Sequence variants of a minibinder against an OsmC family protein

The target is an OsmC family protein from Eubacteriales.

Target sequence: MIISKSKEEKYCTEVSNENTFIISDVTKEKGGSGEYFRPHDLLCAGLASCLNITTRMVLERKKITYENVIVKVDLDRSDEEKTKFIYDIDIIGDISKETKELIINIAKNCPVKNTLSKEIEFAQASR

Starting binder sequence: NAAVESAATKLAAFLMDKDDMGAVYKEFPKVTAGLTDEEKQEAYRITMIEYRDMKEFMRKVNKQ

This is the structural model for those sequences.
Amino acid sequence: MIISKSKEEKYCTEVSNENTFIISDVTKEKGGSGEYFRPHDLLCAGLASCLNITTRMVLERKKITYENVIVKVDLDRSDEEKTKFIYDIDIIGDISKETKELIINIAKNCPVKNTLSKEIEFAQASR
Amino acid sequence: NAAVESAATKLAAFLMDKDDMGAVYKEFPKVTAGLTDEEKQEAYRITMIEYRDMKEFMRKVNKQ
Repeated sequence: MIISKSKEEKYCTEVSNENTFIISDVTKEKGGSGEYFRPHDLLCAGLASCLNITTRMVLERKKITYENVIVKVDLDRSDEEKTKFIYDIDIIGDISKETKELIINIAKNCPVKNTLSKEIEFAQASR
Repeated sequence: NAAVESAATKLAAFLMDKDDMGAVYKEFPKVTAGLTDEEKQEAYRITMIEYRDMKEFMRKVNKQ
């Protein structure tokens, strides 16, 4: 379960699970500190983390040595009718272009992306 | 055979991207151009083995 709690600073928010926490806030223009992840950054962080881990799982299953995996995720909300996640998976290592393309085409269907690709429903918990 | 393996890697990458055998049918002649009939058959065989293995692996990865 994820729990968020207000902190003393305006809009500063502690977001935690059973093991750890992060700080979330808004931009200075919106009255926050501007020094922490914004809520939409956390959506991108979830996808970027999942793509990175899944890419490494695929590389390791295929027994391919790699130096690093770098994933970039951005969120385009300019269209009122849809939200677009823009992602880039970069595999760093002595690996052919064709093999990198294969790994990326496998890994791009990671668990978080599949979750985000389903019909999204919001249910308010009973008190 | 390196040429066969390279063709199979490209086909498997394409098939994982499209997840559609109809699209693979159109791409197969391009990727296997210059291969013998025997090499084309082997490239297709390797592609389908890789595709099935990776689909099952990713099915397990996506089980939450």

All structures and binding effects described here are computed, and none has been measured.

The first variant, K10R, leaves predicted affinity essentially unchanged from the starting binder, which serves as the initial reference. Arginine lies against target E98 from binder helix 1 just as lysine does, retaining the positive charge without adding an interaction. The change is not kept.

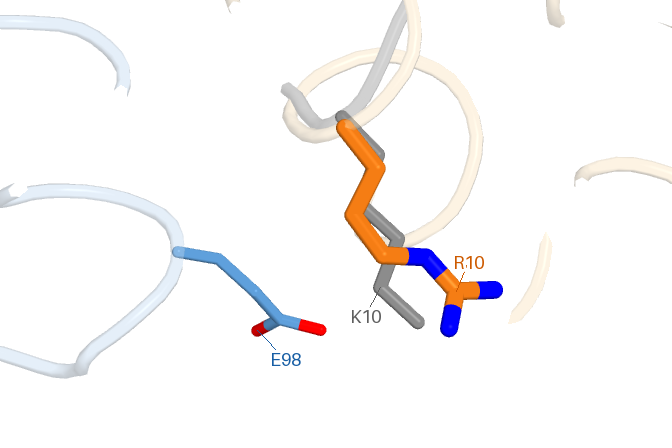
K10R beside target E98, with the old side chain gray, the new one orange and target residues blue, as in all close-ups. The close-ups each come from a single predicted structure, whose polar contacts are dashed; only those that persist from model to model count as bonds in the text.

With N62Q, the modelled interface deteriorates. In binder helix 3, N62 hydrogen bonds to target N114 and the backbone of N109, and rests against P111. The variant cannot be placed reliably, but its extra methylene may carry the amide past these partners.

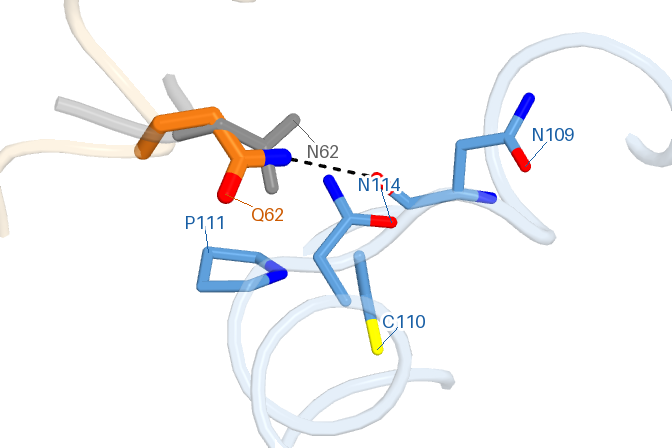
N62Q with target N109, C110, P111 and N114.

D17G+E50D+F57E is predicted to bind far worse. In the reference, D17 touches target N105 and forms a salt bridge with K108, E50 only grazes the target, and F57 covers target M57, V58 and R61. No dependable binding mode emerges. Losing the ion pair and charging a largely nonpolar contact could both contribute.

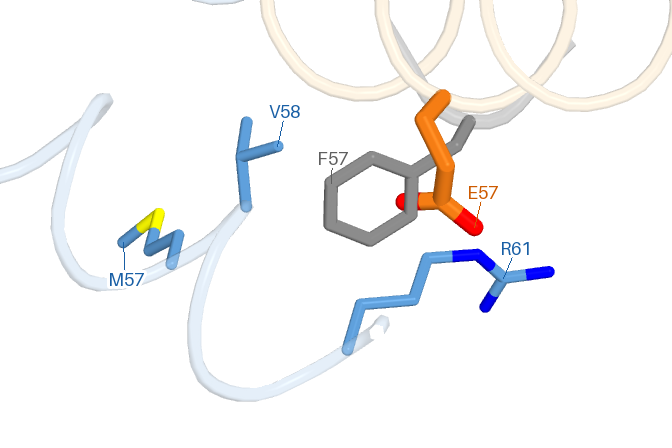
F57E overlaid on the reference pose, with target M57, V58 and R61.

Predicted affinity is also much lower for M16L+E50P+Q64E, whose placement is uncertain. Binder M16 normally meets target N105 and I106, whereas the terminal Q64 has no stable partner. Proline may disrupt helix 3, so the result says little about leucine at position 16.

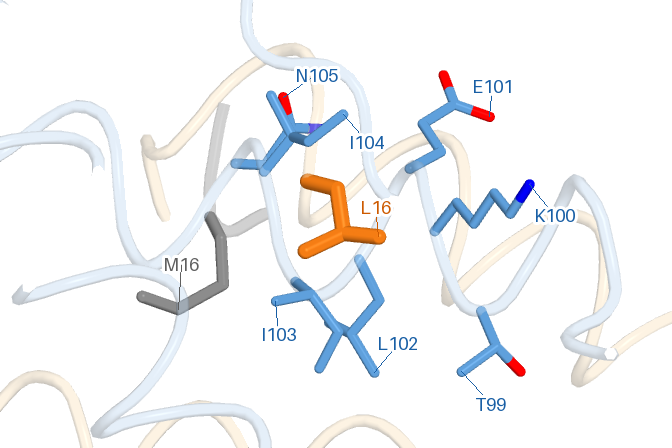
M16L overlaid on the reference pose, with target residues T99 through N105.

M16D causes the modelled interface to deteriorate sharply, leaving no well-defined complex. A short, charged side chain is probably a poor substitute for methionine against target I106, where a carboxylate would shed water with little compensation.

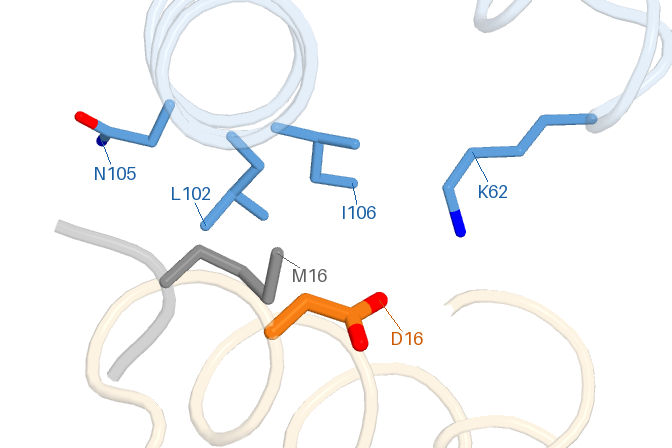
M16D with target K62, L102, N105 and I106.

M54Q is predicted to bind about as well as the reference. Binder M54, in helix 3, touches target R61 and I106, and glutamine retains only the I106 contact. The site appears to tolerate a polar residue of similar length, but the reference stays as it is.

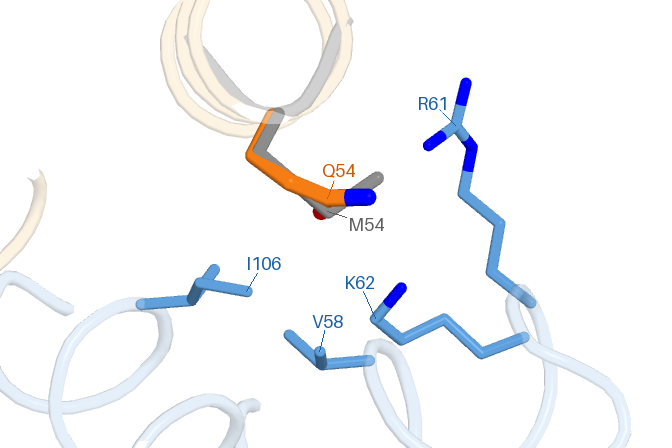
M54Q with target V58, R61, K62 and I106.

For F57A, predicted affinity is far lower. Truncation removes the ring that covers target M57, V58 and R61, and the binder no longer docks convincingly. This single change suggests that the ring is a main anchor of helix 3.

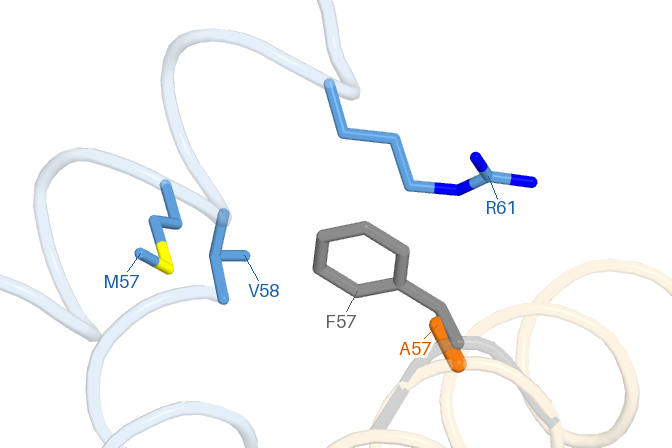
F57A overlaid on the reference pose, with target M57, V58 and R61.

M16E is predicted to bind much worse, again without a trustworthy placement. Glutamate comes closer than aspartate to the reach of methionine, so their shared failure points to the charge near target I106 rather than to length alone.

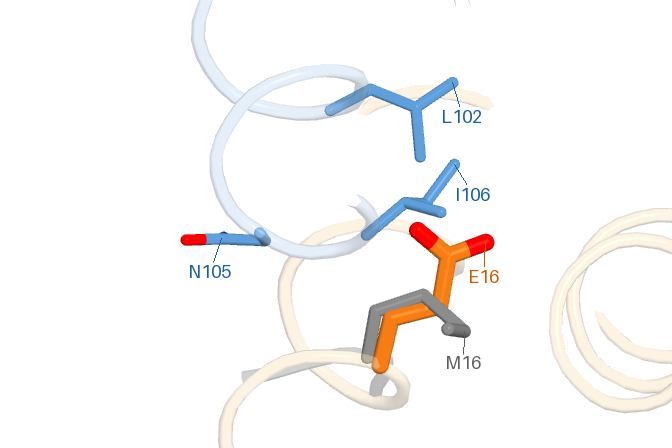
M16E overlaid on the reference pose, with target L102, N105 and I106.

With M16F, the modelled interface improves greatly. Phenylalanine keeps the contacts with target N105 and I106 and extends to L102, while binder M54 gains contact with target V58. A broad, rigid ring probably covers this hydrophobic patch more fully than methionine, consistent with the rejection of both acids. This variant becomes the reference.

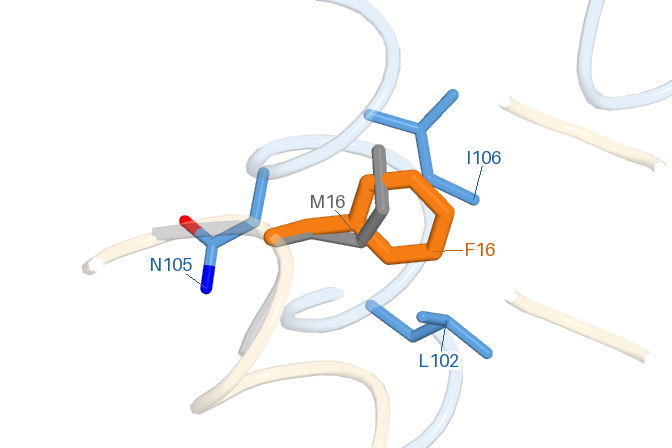
M16F with target L102, N105 and I106.

A12M+F16V+F57K gives far lower predicted affinity. It enlarges binder A12, which only skims target L102, and removes the rings from both F16 and F57. The modelled complex is too uncertain to interpret. Loss of aromatic coverage is a plausible cause, although the changes cannot be separated.

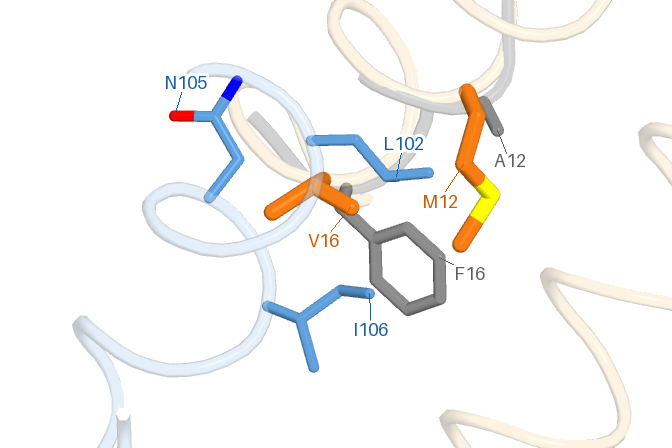
F16V and A12M overlaid on the reference pose, with target L102, N105 and I106.

A13Y is predicted to bind worse. Binder A13, in helix 1, sits against target E101 and L102 and makes a backbone hydrogen bond with N105. Tyrosine keeps that bond and touches E101 and N105, but loses L102. Binder S6 gains a hydrogen bond to target E98, yet the bulky ring may be hard to accommodate where the helices approach closely.

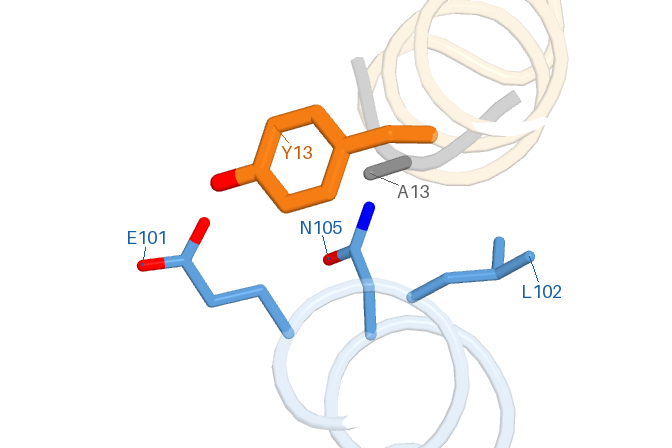
A13Y with target E101, L102 and N105.

The modelled interface improves with V24F. Neither residue at this position in binder helix 2 makes a lasting contact with the target, and the salt bridge from binder D53 to target R61 is lost. The contacts therefore do not explain the gain, which might arise within the binder's own fold. V24F is carried into the reference.

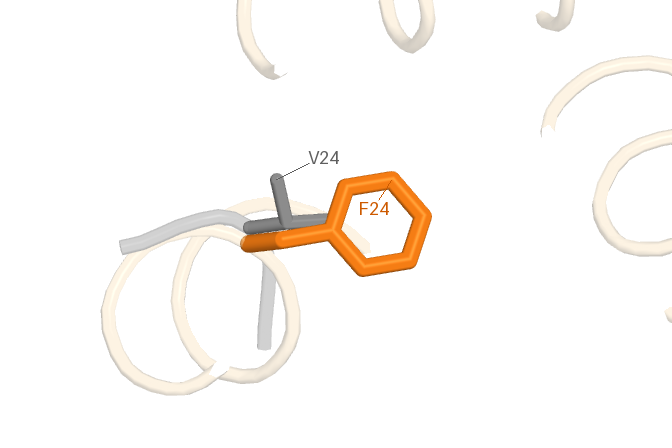
V24F, with no target residue close enough to be drawn.

A13K makes predicted affinity much lower. Lysine retains alanine's contacts and adds salt bridges to target E98 and E101. Elsewhere, the D53 salt bridge returns, and binder A12 gains contact with target L102 while T9 loses it. These gains do not account for the outcome, but the exchange at L102 hints that the long side chain shifts helix 1.

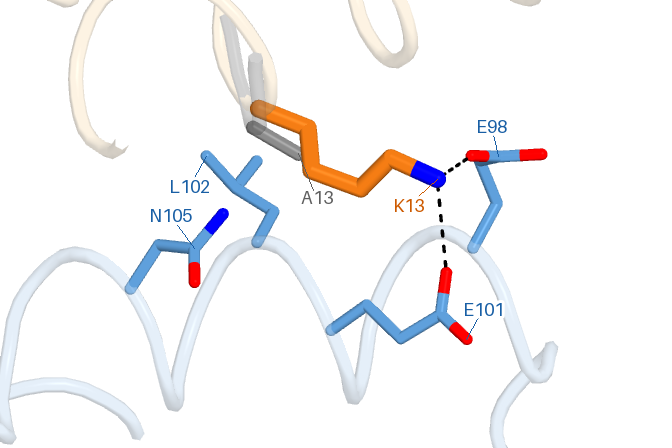
A13K with target E98, E101, L102 and N105.

K10R+A13S+K60E is predicted to bind better. Serine gives up the contact with target E101, keeps L102 and the backbone bond to N105, and adds a further hydrogen bond to N105. Binder R10 still lies against target E98, E60 has no stable partner, and D53 again pairs with target R61. A small hydroxyl seems well suited to position 13, and K10R alone was neutral earlier, but no variant isolates A13S or K60E. All three changes enter the reference.

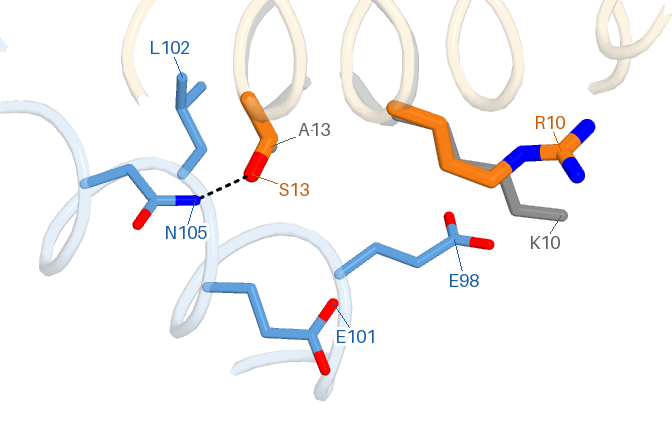
A13S and K10R with target E98, E101, L102 and N105.

The modelled interface deteriorates markedly with F57V. Valine reaches target R61 but not M57 or V58. Binder M54 also trades target V58 and R61 for K62, and the D53 salt bridge disappears. Together with F57A, this suggests that a small nonpolar residue cannot span the patch or support the neighboring contacts.

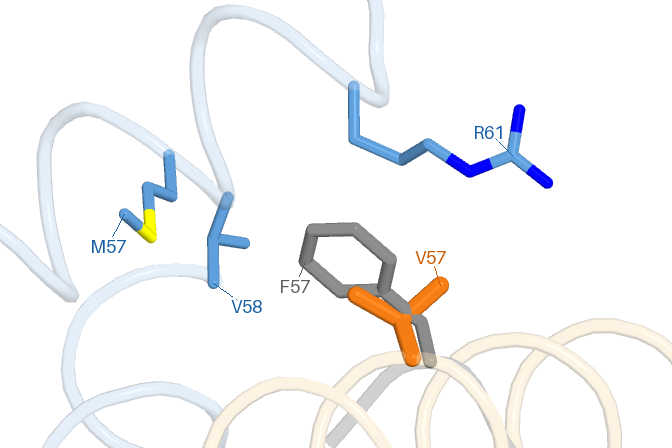
F57V with target M57, V58 and R61.

M54F leaves predicted affinity about the same. The ring preserves methionine's contacts with target V58, R61 and I106 and adds K62, without evident benefit. As glutamine was also tolerated, this position appears permissive, and methionine is retained.

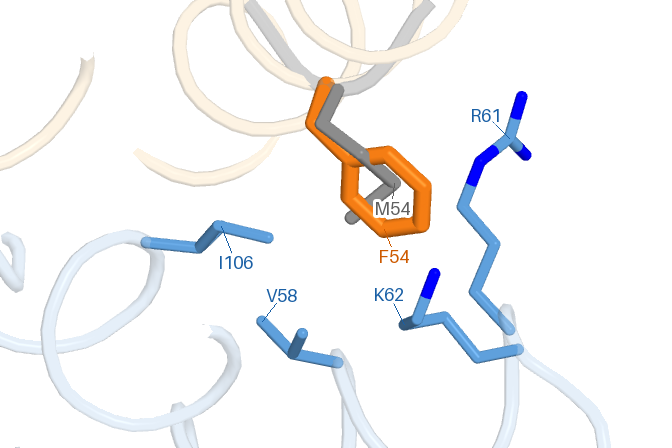
M54F with target V58, R61, K62 and I106.

S13D is predicted to bind far worse. The variant has no reliable docked arrangement to compare with serine's hydrogen bonding to target N105. Aspartate would bring a negative charge close to target E98 and E101 and the nonpolar L102, which may explain why even a fairly small residue fails here.

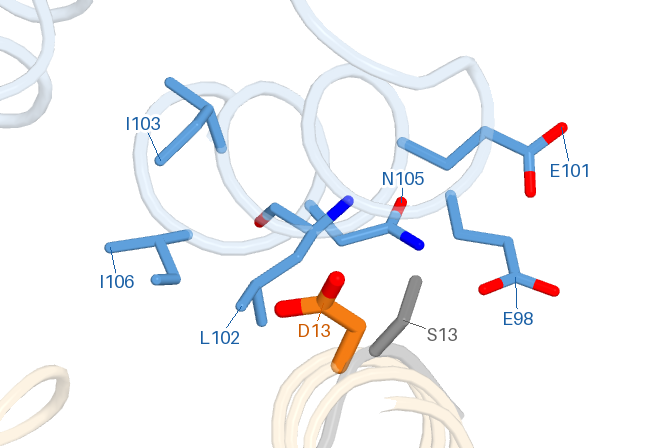
S13D overlaid on the reference pose, with target E98, E101, L102, I103, N105 and I106.

Predicted affinity is lower for D17S+E50Q+Q64N. Serine loses the salt bridge to target K108 and only brushes that residue and N105. Binder E50, which by now forms a salt bridge with target K62, gives way to a glutamine that hydrogen bonds to it. Position 64 loses a marginal contact with target P111, and binder M54 gains one with K62. Removal of the ion pairs is a likely cause, though neither is tested alone.

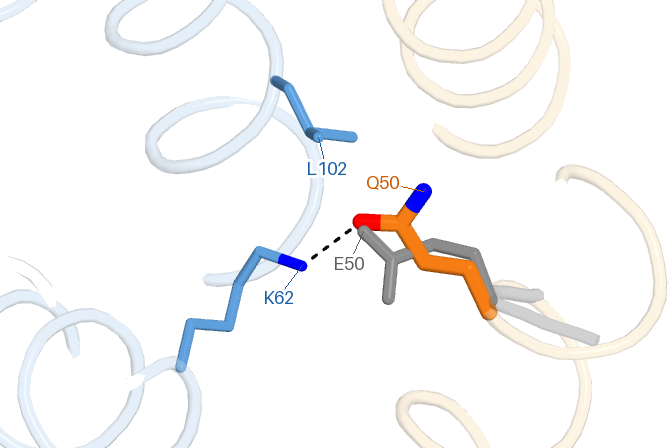
E50Q with target K62 and L102.

With S13Y, the modelled interface deteriorates severely. Tyrosine touches target E101, L102 and N105 and keeps the backbone bond, but lacks serine's additional hydrogen bond. Binder F16 and D17 both lose contact with N105, while A12 gains L102. As with the earlier large residues at this position, bulk appears to disturb the seating of helix 1.

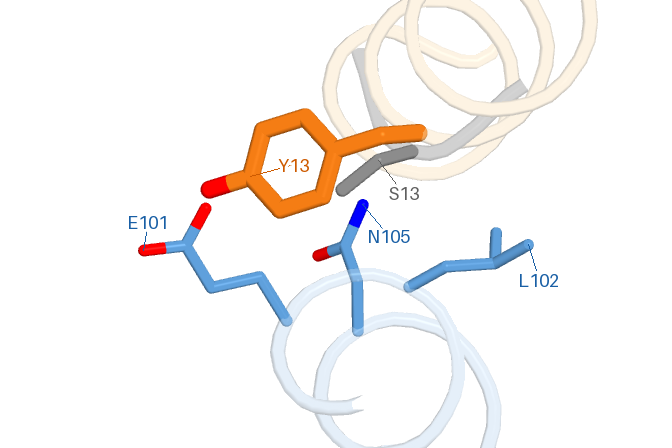
S13Y with target E101, L102 and N105.

The best design carries K10R+A13S+M16F+V24F+K60E. It is predicted to bind far better than the starting binder, and its interface is modelled with confidence.

Final binder sequence: NAAVESAATRLASFLFDKDDMGAFYKEFPKVTAGLTDEEKQEAYRITMIEYRDMKEFMREVNKQ

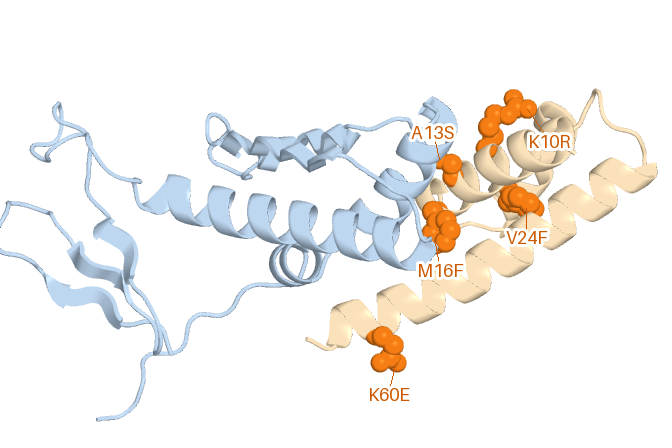
The final complex, with the target pale blue, the binder pale orange and side chains that differ from the start as orange spheres.

For this target, the predictions favor an aromatic anchor on each of binder helices 1 and 3. F16 covers target L102, N105 and I106, and F57 covers target M57, V58 and R61. Acidic residues at position 16 and small ones at position 57 are strongly disfavored. Position 13 is best kept small and uncharged, as alanine or serine, since tyrosine, lysine and aspartate all lower predicted affinity, even when new salt bridges form.

Around these anchors, the predictions favor asparagine over glutamine at binder position 62, facing target N109, P111 and N114. They also support keeping the acids D17 and E50 opposite target K108 and K62, although that evidence comes only from combined changes. Binder positions 10 and 54 tolerate the substitutions tried, and F24 is favored for reasons the contacts do not reveal. Binder S6, T9, D53, M58 and V61 complete the modelled interface, but their preferences remain untested.